Binder design against bacterial 8-oxo-dGTP diphosphatase: worked problems

The target is a bacterial 8-oxo-dGTP diphosphatase, an enzyme that clears an oxidised nucleotide before it can be built into DNA.

Target sequence: MEPAVARNPIRVVAAVMARDGRILIARRRRGDHQESKWEFPGGKIEPGETPEESLRRELREEFAIEAEVEALLGMRAHDYGDRVIELAAYWVRVGAGDFALRAHDEIAWARPEEMSRFDFAPADLFIVERLRNQGVRRA

The site centres on the target's strand residues 68–79, flanked by V84, E86 and Y90, by P51 and E52, and by a helix carrying F126, R130 and Q134. It mixes greasy patches with charges of both signs. The binder is a small protein of 89 residues.

Starting binder sequence: NDAFYIEPQAIRLGIERPEEIEEALKNLTAYDVKGKPIEVELYKFEASTEEVDGVIIRKYKLYFRYKGTDYELEVTKDGNDIDVELLPL

Co-folded model of the target and the binder:
């Protein structure tokens, strides 16, 4: 019996943080990977977490910030046959305070039209596309 | 804070028949950020199907209201890809 009915997606969340018409993007610190790609911060949802809980945990771990998760911007899911990968992007509002860079070596606040200058991870490109189409929502 | 999210359960259950997808989407569930189900007021539903280069593309648009704001949820199923986009109106 093919387990397609019970296939569990790998669920990934990403934060779209807006400030003054610009969106936070970040480049992961080089590890054992030769190239550093830009991304919208986030990570995998852990068992038992809601998307909100996951994003708050990831942003706390990666930047030492507290954030409020708002509406879904969009989601892209792809069925690879043996698994489904689901990346969901949410609008996020952050309070005052400085960012600690615990997982990334650089951040930038970029307007959607400036994002073509950054080498994004391929999975995150749909978020860039959505921001170009929808524009930036006020935080 | 009135933040919420939507999980289109039909996608996760592998429902493939168009009429079942439409029924699931018309009964979609929205959640607050704590994961609690919330009610939304669905007031319009549109569905279309097209074929591009031999691939059947199904598009669904749901229009609903939540706490005074209108939203459009767009769901596109394109072969192995599923896109969901939430647009405040």
């Amino acid at each position: 019996m093919e387990p397609a009915v019970a296939r569990n997606p790998i669920r990934v969340v990403a934060a779209v943080m807006a400030r003054d018409g610009r969106i936070l993007i970040a480049r992961r610190r080089r590890g054992d990977h030769q190239e550093s790609k830009w991304e919208f911060p986030g990570g995998k949802i852990e068992p038992g977490e809601t998307p909100e809980e996951s994003l708050r945990r990831e942003l706390r771990e990666e930047f030492a910030i507290e954030a409020e998760v708002e509406a879904l911007l969009g989601m892209r899911a792809h069925d690879y046959g043996d698994r489904v990968i689901e990346l969901a992007a949410y609008w996020v509002r952050v309070g005052a305070g400085d960012f600690a860079l615990r997982a990334h070596d650089e951040i930038a606040w970029a307007r959607p039209e400036e994002m073509s200058r950054f080498d994004f991870a391929p999975a995150d490109l749909f978020i860039v596309e959505r921001l170009r189409n929808q524009g930036v929502r006020r935080a | 804070n009135d933040a919420f999210y939507i999980e289109p359960q039909a996608i996760r259950l592998g429902i493939e028949r168009p009429e079942e997808i439409e029924e699931a989407l018309k009964n979609l569930t929205a959640y607050d950020v704590k994961g609690k189900p919330i009610e939304v007021e669905l007031y319009k539903f549109e569905a279309s199907t097209e074929e591009v280069d031999g691939v059947i593309i199904r598009k669904y648009k749901l229009y609903f209201r939540y706490k005074g704001t209108d939203y459009e949820l767009e769901v596109t199923k394109d072969g192995n890809d599923i896109d969901v986009e939430l647009l405040p109106l």

In the starting model, the binder's strand 81–88 runs along the target's strand 73–79, while its N-terminal loop and first helix cover neighbouring ground. Every structure and every effect on binding described here is a plausible computed prediction that no experiment has checked. Each mutant is compared with the working design, the best one so far.

1. Problem: Does N1D + F4L + L13I + L86F make the binder stick better to the target? In the working design, the binder's N1 hydrogen-bonds to the target's E68 and L86 packs against L72. F4 and L13 make only faint contacts. Solution: No, predicted binding stays roughly where it was, and the working design is kept. D1 loses the bond to E68, F86 only grazes L72 and L73, and the binder's unchanged K34 gains a salt bridge with the target's E52. Three of the four substitutions swap one greasy side chain for another, which may be why little changes.

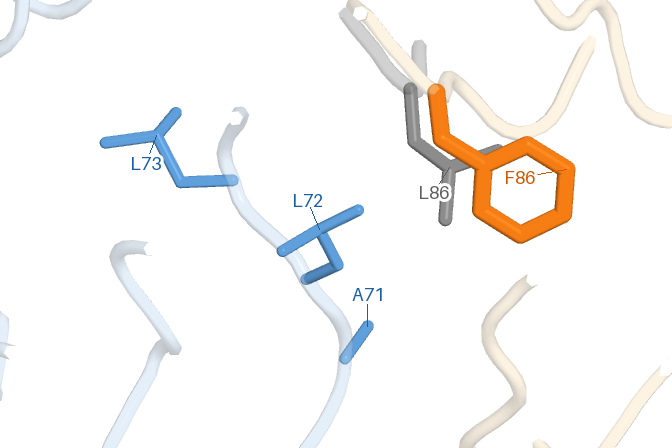
Close-up of L86F, with the old side chain gray, the new one orange, and the target's A71, L72 and L73 blue. Throughout, dashed lines are the polar contacts of just the one model drawn; the text goes by what most predictions agree on, which may be fewer bonds.

2. Problem: With F4L + I6F + K34R + E85P, is binding to the target tightened or loosened? The binder's E85, on the edge strand, packs on the target's R130, forms a salt bridge with it and hydrogen-bonds to Q134. F4 and K34 touch the target lightly, and I6 has no lasting contact. Solution: Loosened, and by a lot, in the prediction; the working design stays. The model no longer settles on a dependable pose, so new contacts can't be read. E85P is a reasonable suspect, since proline fits poorly within a strand, but the four substitutions aren't separated.

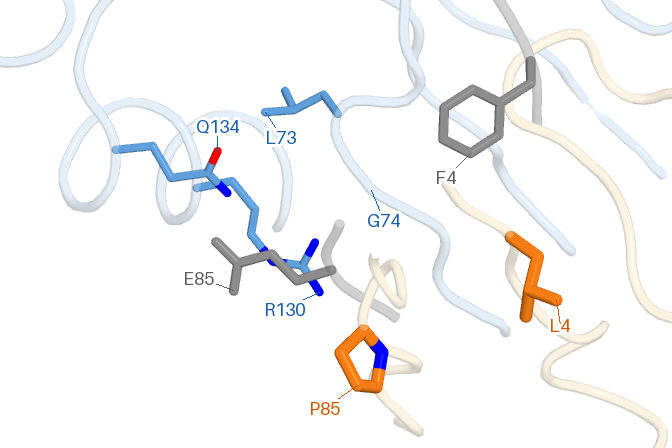
Close-up of E85P and F4L beside the target's L73, G74, R130 and Q134.

3. Problem: Explain whether the E85F + L86N mutant gains or loses affinity compared with the working design. E85 holds the target's R130 and Q134, as before, and its neighbour L86 packs on L72. Solution: It loses affinity, heavily, according to the model, and is set aside. No trustworthy placement of the binder emerges. L86N puts a polar side chain where a greasy one was packed, which may contribute, though this pair alone can't show which substitution matters.

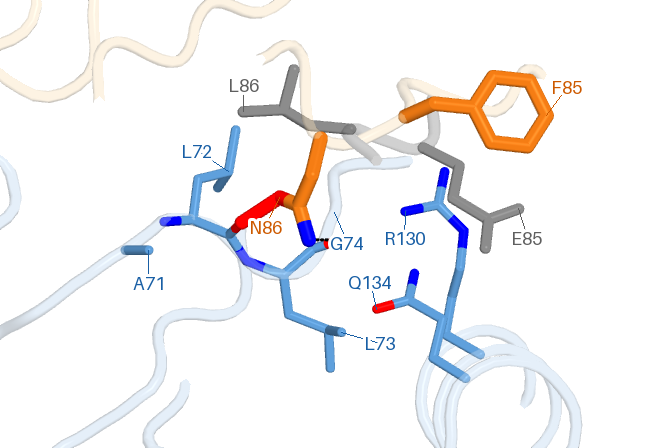
Close-up of L86N and E85F beside the target's A71, L72, L73, G74, R130 and Q134.

4. Problem: After N1R + L13F + E85P + L86V, does the binder attach to the target better than before? N1 bonds to the target's E68, L13 brushes V5, E85 grips R130 and Q134, and L86 packs on L72. Solution: No, it is predicted to attach far less well, so the working design carries on unchanged. Again the modelled pose is too uncertain to interpret. Proline at strand position 85 is once more a likely source of trouble, but it arrives with three companions.

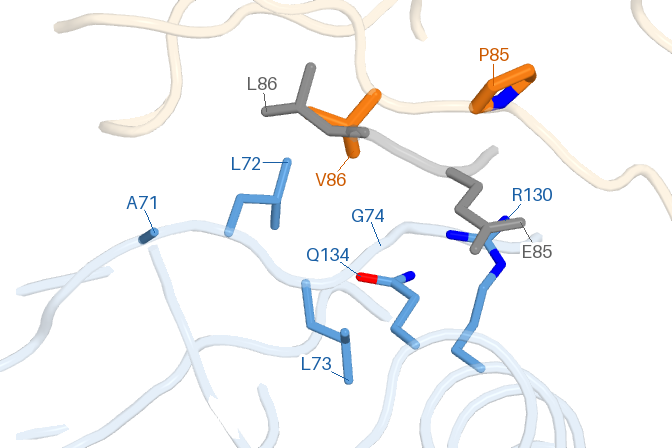
Close-up of L86V and E85P beside the target's A71, L72, L73, G74, R130 and Q134.

5. Problem: Would D81H + P88L make the binder hold the target more firmly? The binder's D81, at the start of the edge strand, packs on the target's H78 and hydrogen-bonds to it. P88, near the C-terminus, packs on R137. Solution: No, the expected binding is about the same, and the working design remains. H81 turns to R76 instead, packing on it and hydrogen-bonding to it, while L88 makes only light contact with R138 and A139. One polar side chain replaces another at position 81 and still finds a polar partner, which may explain the balance.

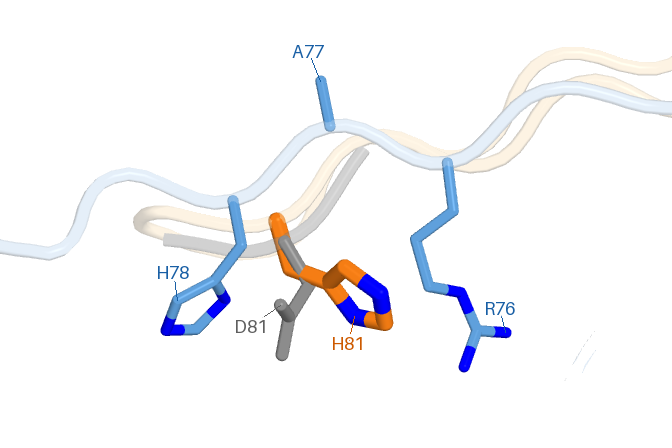
Close-up of D81H beside the target's R76, A77 and H78.

6. Problem: With N1L + A3L + I82P + E85R, does binding tighten or loosen? N1 bonds to the target's E68 and A3 packs on E70. I82 pairs backbone to backbone with A77, and E85 makes its salt bridge with R130. Solution: Loosened, markedly, by the model's reckoning; this mutant isn't carried forward. The binder has no reliable modelled position. E85R would set a positive charge against the positive R130, a plausible source of repulsion, yet I82P also threatens the strand pairing and the two can't be told apart.

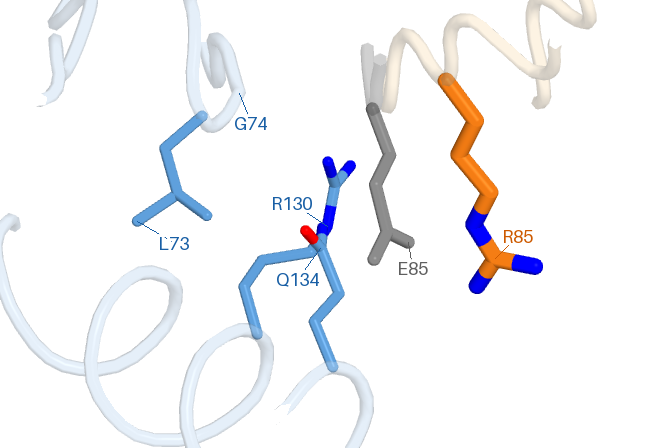
Close-up of E85R beside the target's L73, G74, R130 and Q134.

7. Problem: Does the E7L + R12E mutant gain or lose affinity relative to the working design? The binder's E7 forms a salt bridge with the target's R11. R12, on the first helix, forms one with E86 but also sits against R11, a like charge. Solution: Neither; affinity is predicted to hold steady, and the working design is retained. L7 just grazes R11, E12 has no lasting contact, and K34 gains a salt bridge with the target's E52. At position 12 a favourable pairing and an unfavourable one disappear together, so the losses may partly cancel.

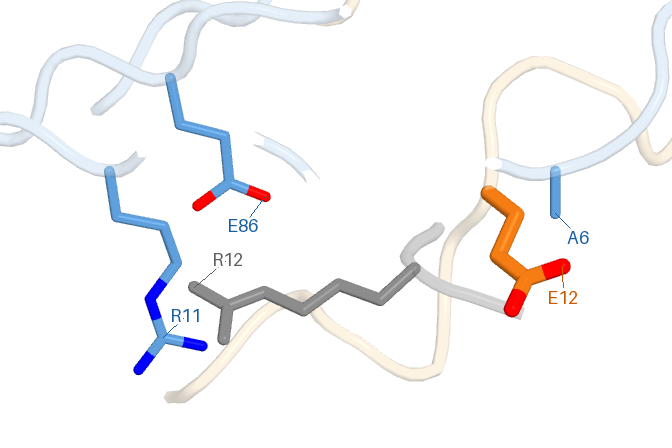
Close-up of R12E beside the target's A6, R11 and E86.

8. Problem: Is the binder better attached once it carries E7W + N80F? E7 offers its negative charge to the target's R11, and N80, in the loop before the edge strand, pairs backbone to backbone with D79. Solution: No, it is expected to attach much less well, and the working design stands. The model gives no dependable pose. Both substitutions bring in a large aromatic side chain, so crowding is possible, but the contacts don't say at which position.

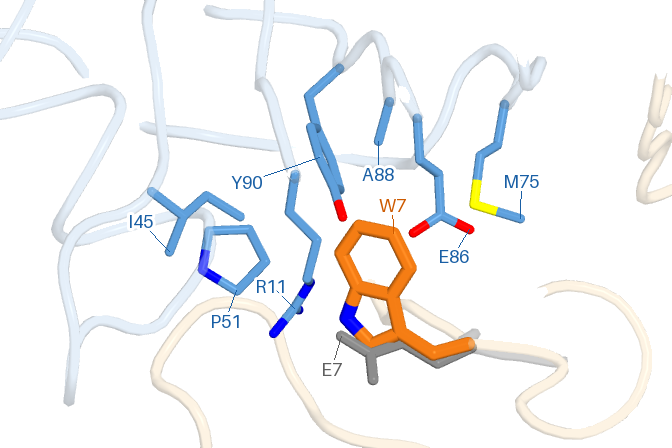
Close-up of E7W beside the target's R11, I45, P51, M75, E86, A88 and Y90.

9. Problem: Does Y5F + I82G + D83E + E85K improve the binder's hold on the target? Y5 packs on the target's P51 and Y90, I82 pairs with A77 through the backbone, D83 forms salt bridges with R76 and R130, and E85 forms another with R130. Solution: No, predicted binding becomes far worse, and the working design is unchanged. The interface can't be modelled with any assurance. E85K reverses the charge facing R130, which probably doesn't help, though the other three substitutions may share the blame.

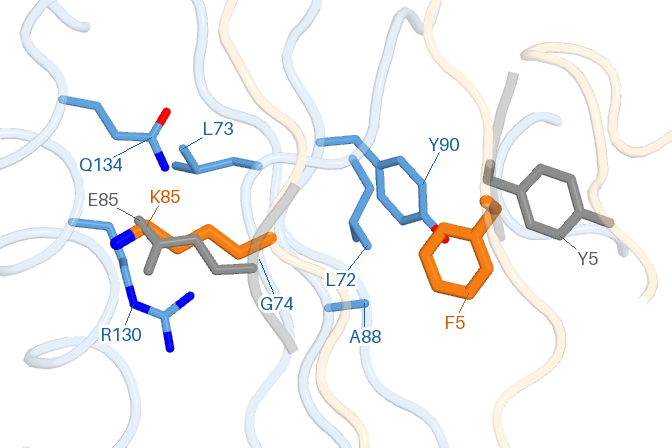
Close-up of Y5F and E85K, the mutant laid onto the earlier design's pose, with the target's L72, L73, G74, A88, Y90, R130 and Q134.

10. Problem: With I82V + E85N, is binding tightened or loosened? The binder's I82 contributes a backbone pairing with the target's A77, while E85 packs on R130, bridges to it by charge and hydrogen-bonds to Q134. Solution: Seemingly neither, in the prediction, so the working design is kept. V82 preserves the pairing with A77. N85 gives up the salt bridge but still packs on R130 and bonds to Q134, and those surviving contacts may be enough to offset the lost charge.

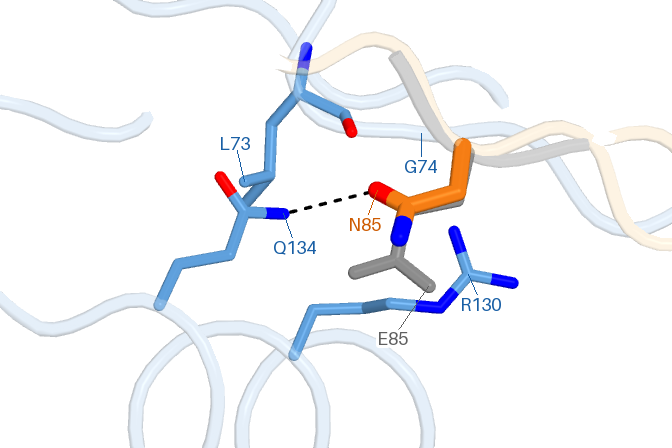
Close-up of E85N beside the target's L73, G74, R130 and Q134.

11. Problem: Explain whether Y5I + N80L + V84R + P88E raises or lowers affinity. Y5 packs on the target's P51 and Y90, and N80 pairs with D79. V84, mid-strand, packs on M75, pairs with its backbone and makes a backbone bond to R130. P88 packs on R137. Solution: It lowers affinity greatly, the model suggests, and the working design continues. No steady pose survives to be examined. V84R replaces a compact greasy side chain with a long charged one against M75, a likely misfit, but it isn't tested alone.

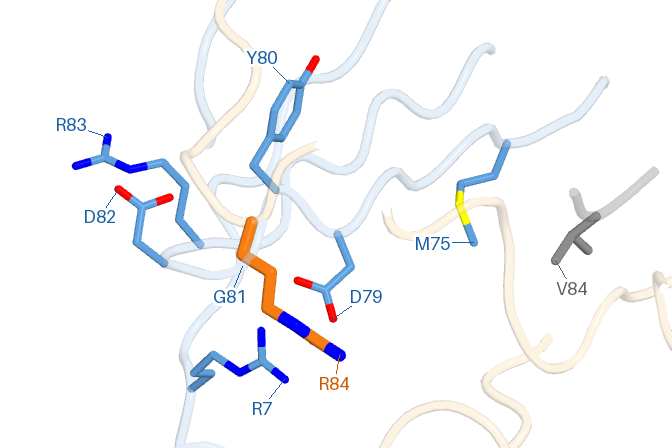
Close-up of V84R, the mutant laid onto the earlier design's pose, with the target's R7, M75, D79, Y80, G81, D82 and R83.

12. Problem: Could D81S + E85F leave the binder better attached than before? D81 packs on the target's H78 and hydrogen-bonds to it; E85 relies on its charge and polar contacts with R130 and Q134. Solution: Yes, it is predicted to attach far better, and this mutant becomes the working design. S81 keeps the bond to H78. F85 packs on the target's L73, G74, F126 and R130, while the binder's E74 takes up a salt bridge with R130. The aromatic ring probably suits this partly greasy pocket, although D81S comes along with it.

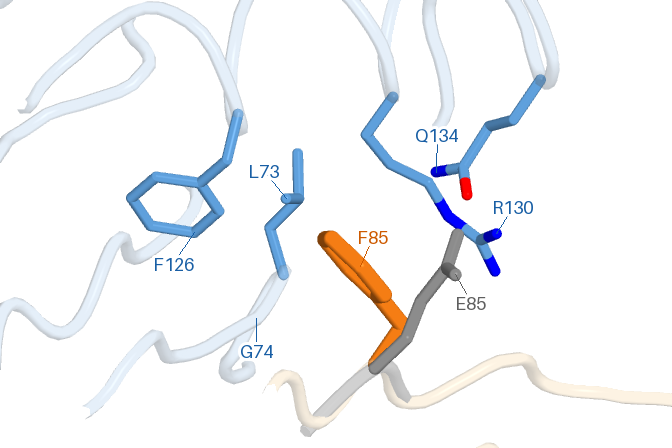
Close-up of E85F beside the target's L73, G74, F126, R130 and Q134.

13. Problem: Does V33S + F85Y make the new working design stick better? The binder's V33, in a loop, packs on the target's E52, and F85 packs on L73, G74, F126 and R130. Solution: No, binding is predicted to stay about level, and the working design isn't replaced. S33 still packs on E52 and adds a hydrogen bond to it. Y85 keeps G74, F126 and R130 but lets go of L73. Tyrosine retains the aromatic ring, which may be why so little is lost.

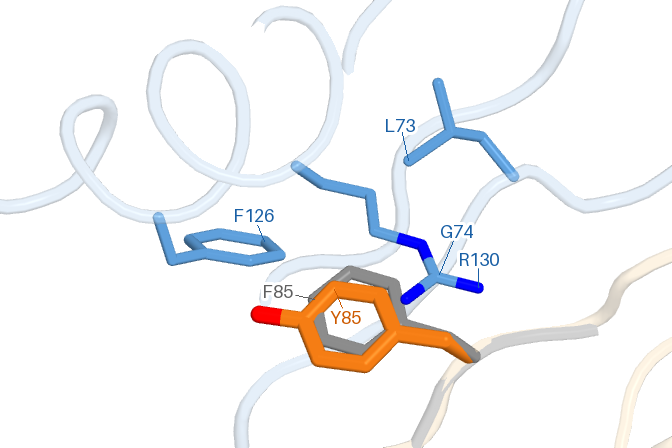
Close-up of F85Y beside the target's L73, G74, F126 and R130.

14. Problem: With R12K + L13R + G14D + E74D, does the binder's grip tighten or loosen? On the first helix, R12 packs on the target's V5, L13 packs on H78, D79 and V84, and G14 barely meets V5. E74, on a strand, forms a salt bridge with R130. Solution: Apparently neither; the computed binding is much the same, and the working design remains. K12 touches E86 only lightly, and R13 and D14 find no lasting contact. D74 keeps its negative charge and its salt bridge. Why losing the helix contacts costs so little isn't clear from the model.

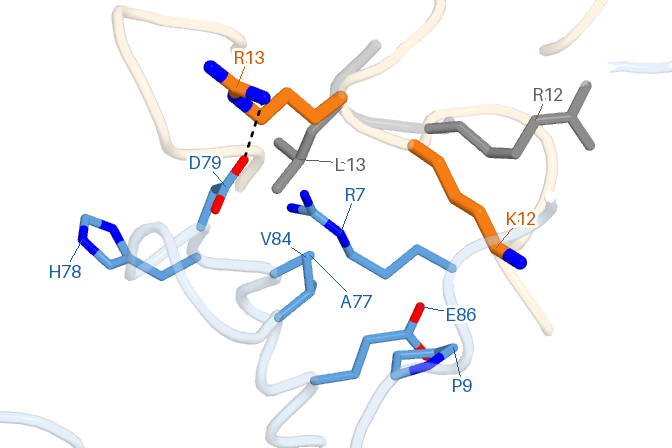
Close-up of L13R and R12K beside the target's R7, P9, A77, H78, D79, V84 and E86.

15. Problem: Does the P8L + G14A + V33L + I56E mutant gain or lose affinity against the working design? The binder's P8, at the start of the first helix, packs on the target's M75, and V33 packs on E52. G14 hardly touches V5, and I56 is away from the interface. Solution: It gains affinity, by a large predicted margin, and becomes the working design. L8 now packs on M75, R76, A77 and E86, and L33 reaches V69 as well as E52. The binder's N1 and Q9 gain contacts, while R12 and L13 lose some. Larger greasy side chains at 8 and 33 may help, but the four substitutions aren't separated.

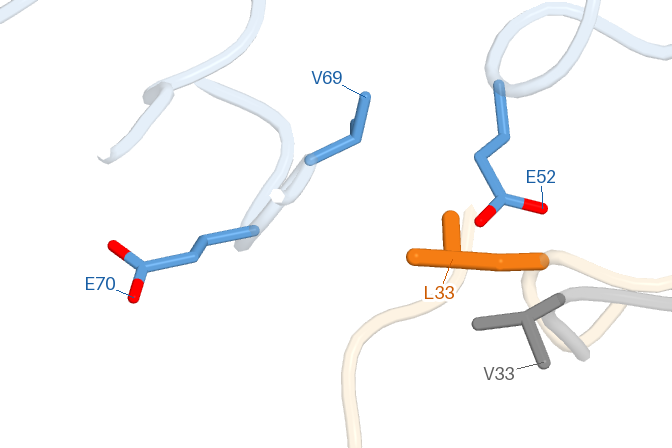
Close-up of V33L beside the target's E52, V69 and E70.

16. Problem: Is the binder better attached after Q9D + R12K + V84F + F85N? Q9 packs on the target's P9. R12 forms a salt bridge with E86 and bonds to the backbone of A4. The binder's V84 packs on M75 and pairs with its backbone, and F85 packs on G74, F126 and R130. Solution: No, it is predicted to attach less well, and the working design stays. The whole pose shifts: K12 packs on D79, F84 moves to A77, and N85 packs on R76 and bonds to R130. Losing the aromatic packing on F126 may be part of the cost, but four changes and a shift blur the picture.

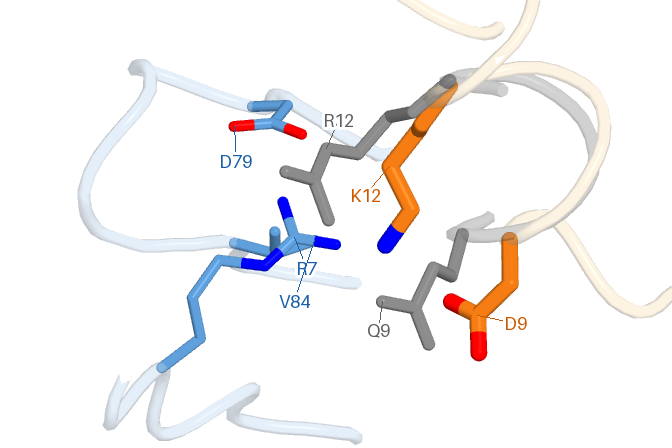
Close-up of R12K and Q9D, the old binder laid onto the new pose, with the target's R7, D79 and V84.

The best design overall is the mutant from problem 15, which carries D81S, E85F, P8L, G14A, V33L and I56E relative to the start. It is predicted to bind far better than the starting design.

Final binder sequence: NDAFYIELQAIRLAIERPEEIEEALKNLTAYDLKGKPIEVELYKFEASTEEVDGVEIRKYKLYFRYKGTDYELEVTKDGNSIDVFLLPL

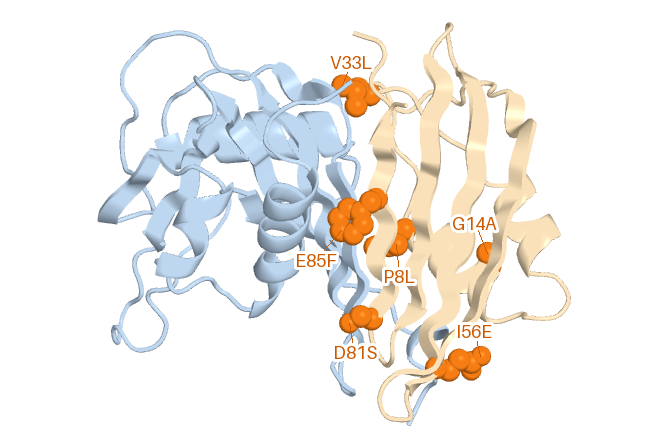
The whole final complex, target pale blue and binder pale orange, with the side chains that differ from the start shown as orange spheres.

What this target wants from a binder

The predictions favor an edge strand that pairs with the target's strand 73–79, with binder positions 82 and 84 bonding through their backbones to A77 and M75. Valine serves as well as isoleucine at 82; proline and glycine there appear only in mutants that fail badly in the model. At 84, a compact greasy side chain looks safest, since arginine and phenylalanine both appear in weaker mutants.

Position 85 favors an aromatic ring facing G74, F126 and R130. Phenylalanine and tyrosine look equivalent, while proline, lysine and arginine are best avoided, though each was tried only in company. Phenylalanine also fails beside L86N, so its neighbour matters: a greasy residue at 86 is the cautious choice.

Position 81 wants a small or medium polar side chain that can reach H78 or R76. At 83, aspartate offers a negative charge to R76. Leucine at 8 and 33 goes with a large predicted gain, by covering M75 to A77 and V69, but neither has been tested alone.

Elsewhere the advice is looser. Arginine at 12 pairs with E86 in the final model, yet lysine and glutamate are tolerated in earlier backgrounds. Tyrosine at 5 packs on P51 and Y90, and its replacements appear only in failing groups. Large aromatics at 7 and 80 also look risky, with the same doubt about which one does the harm.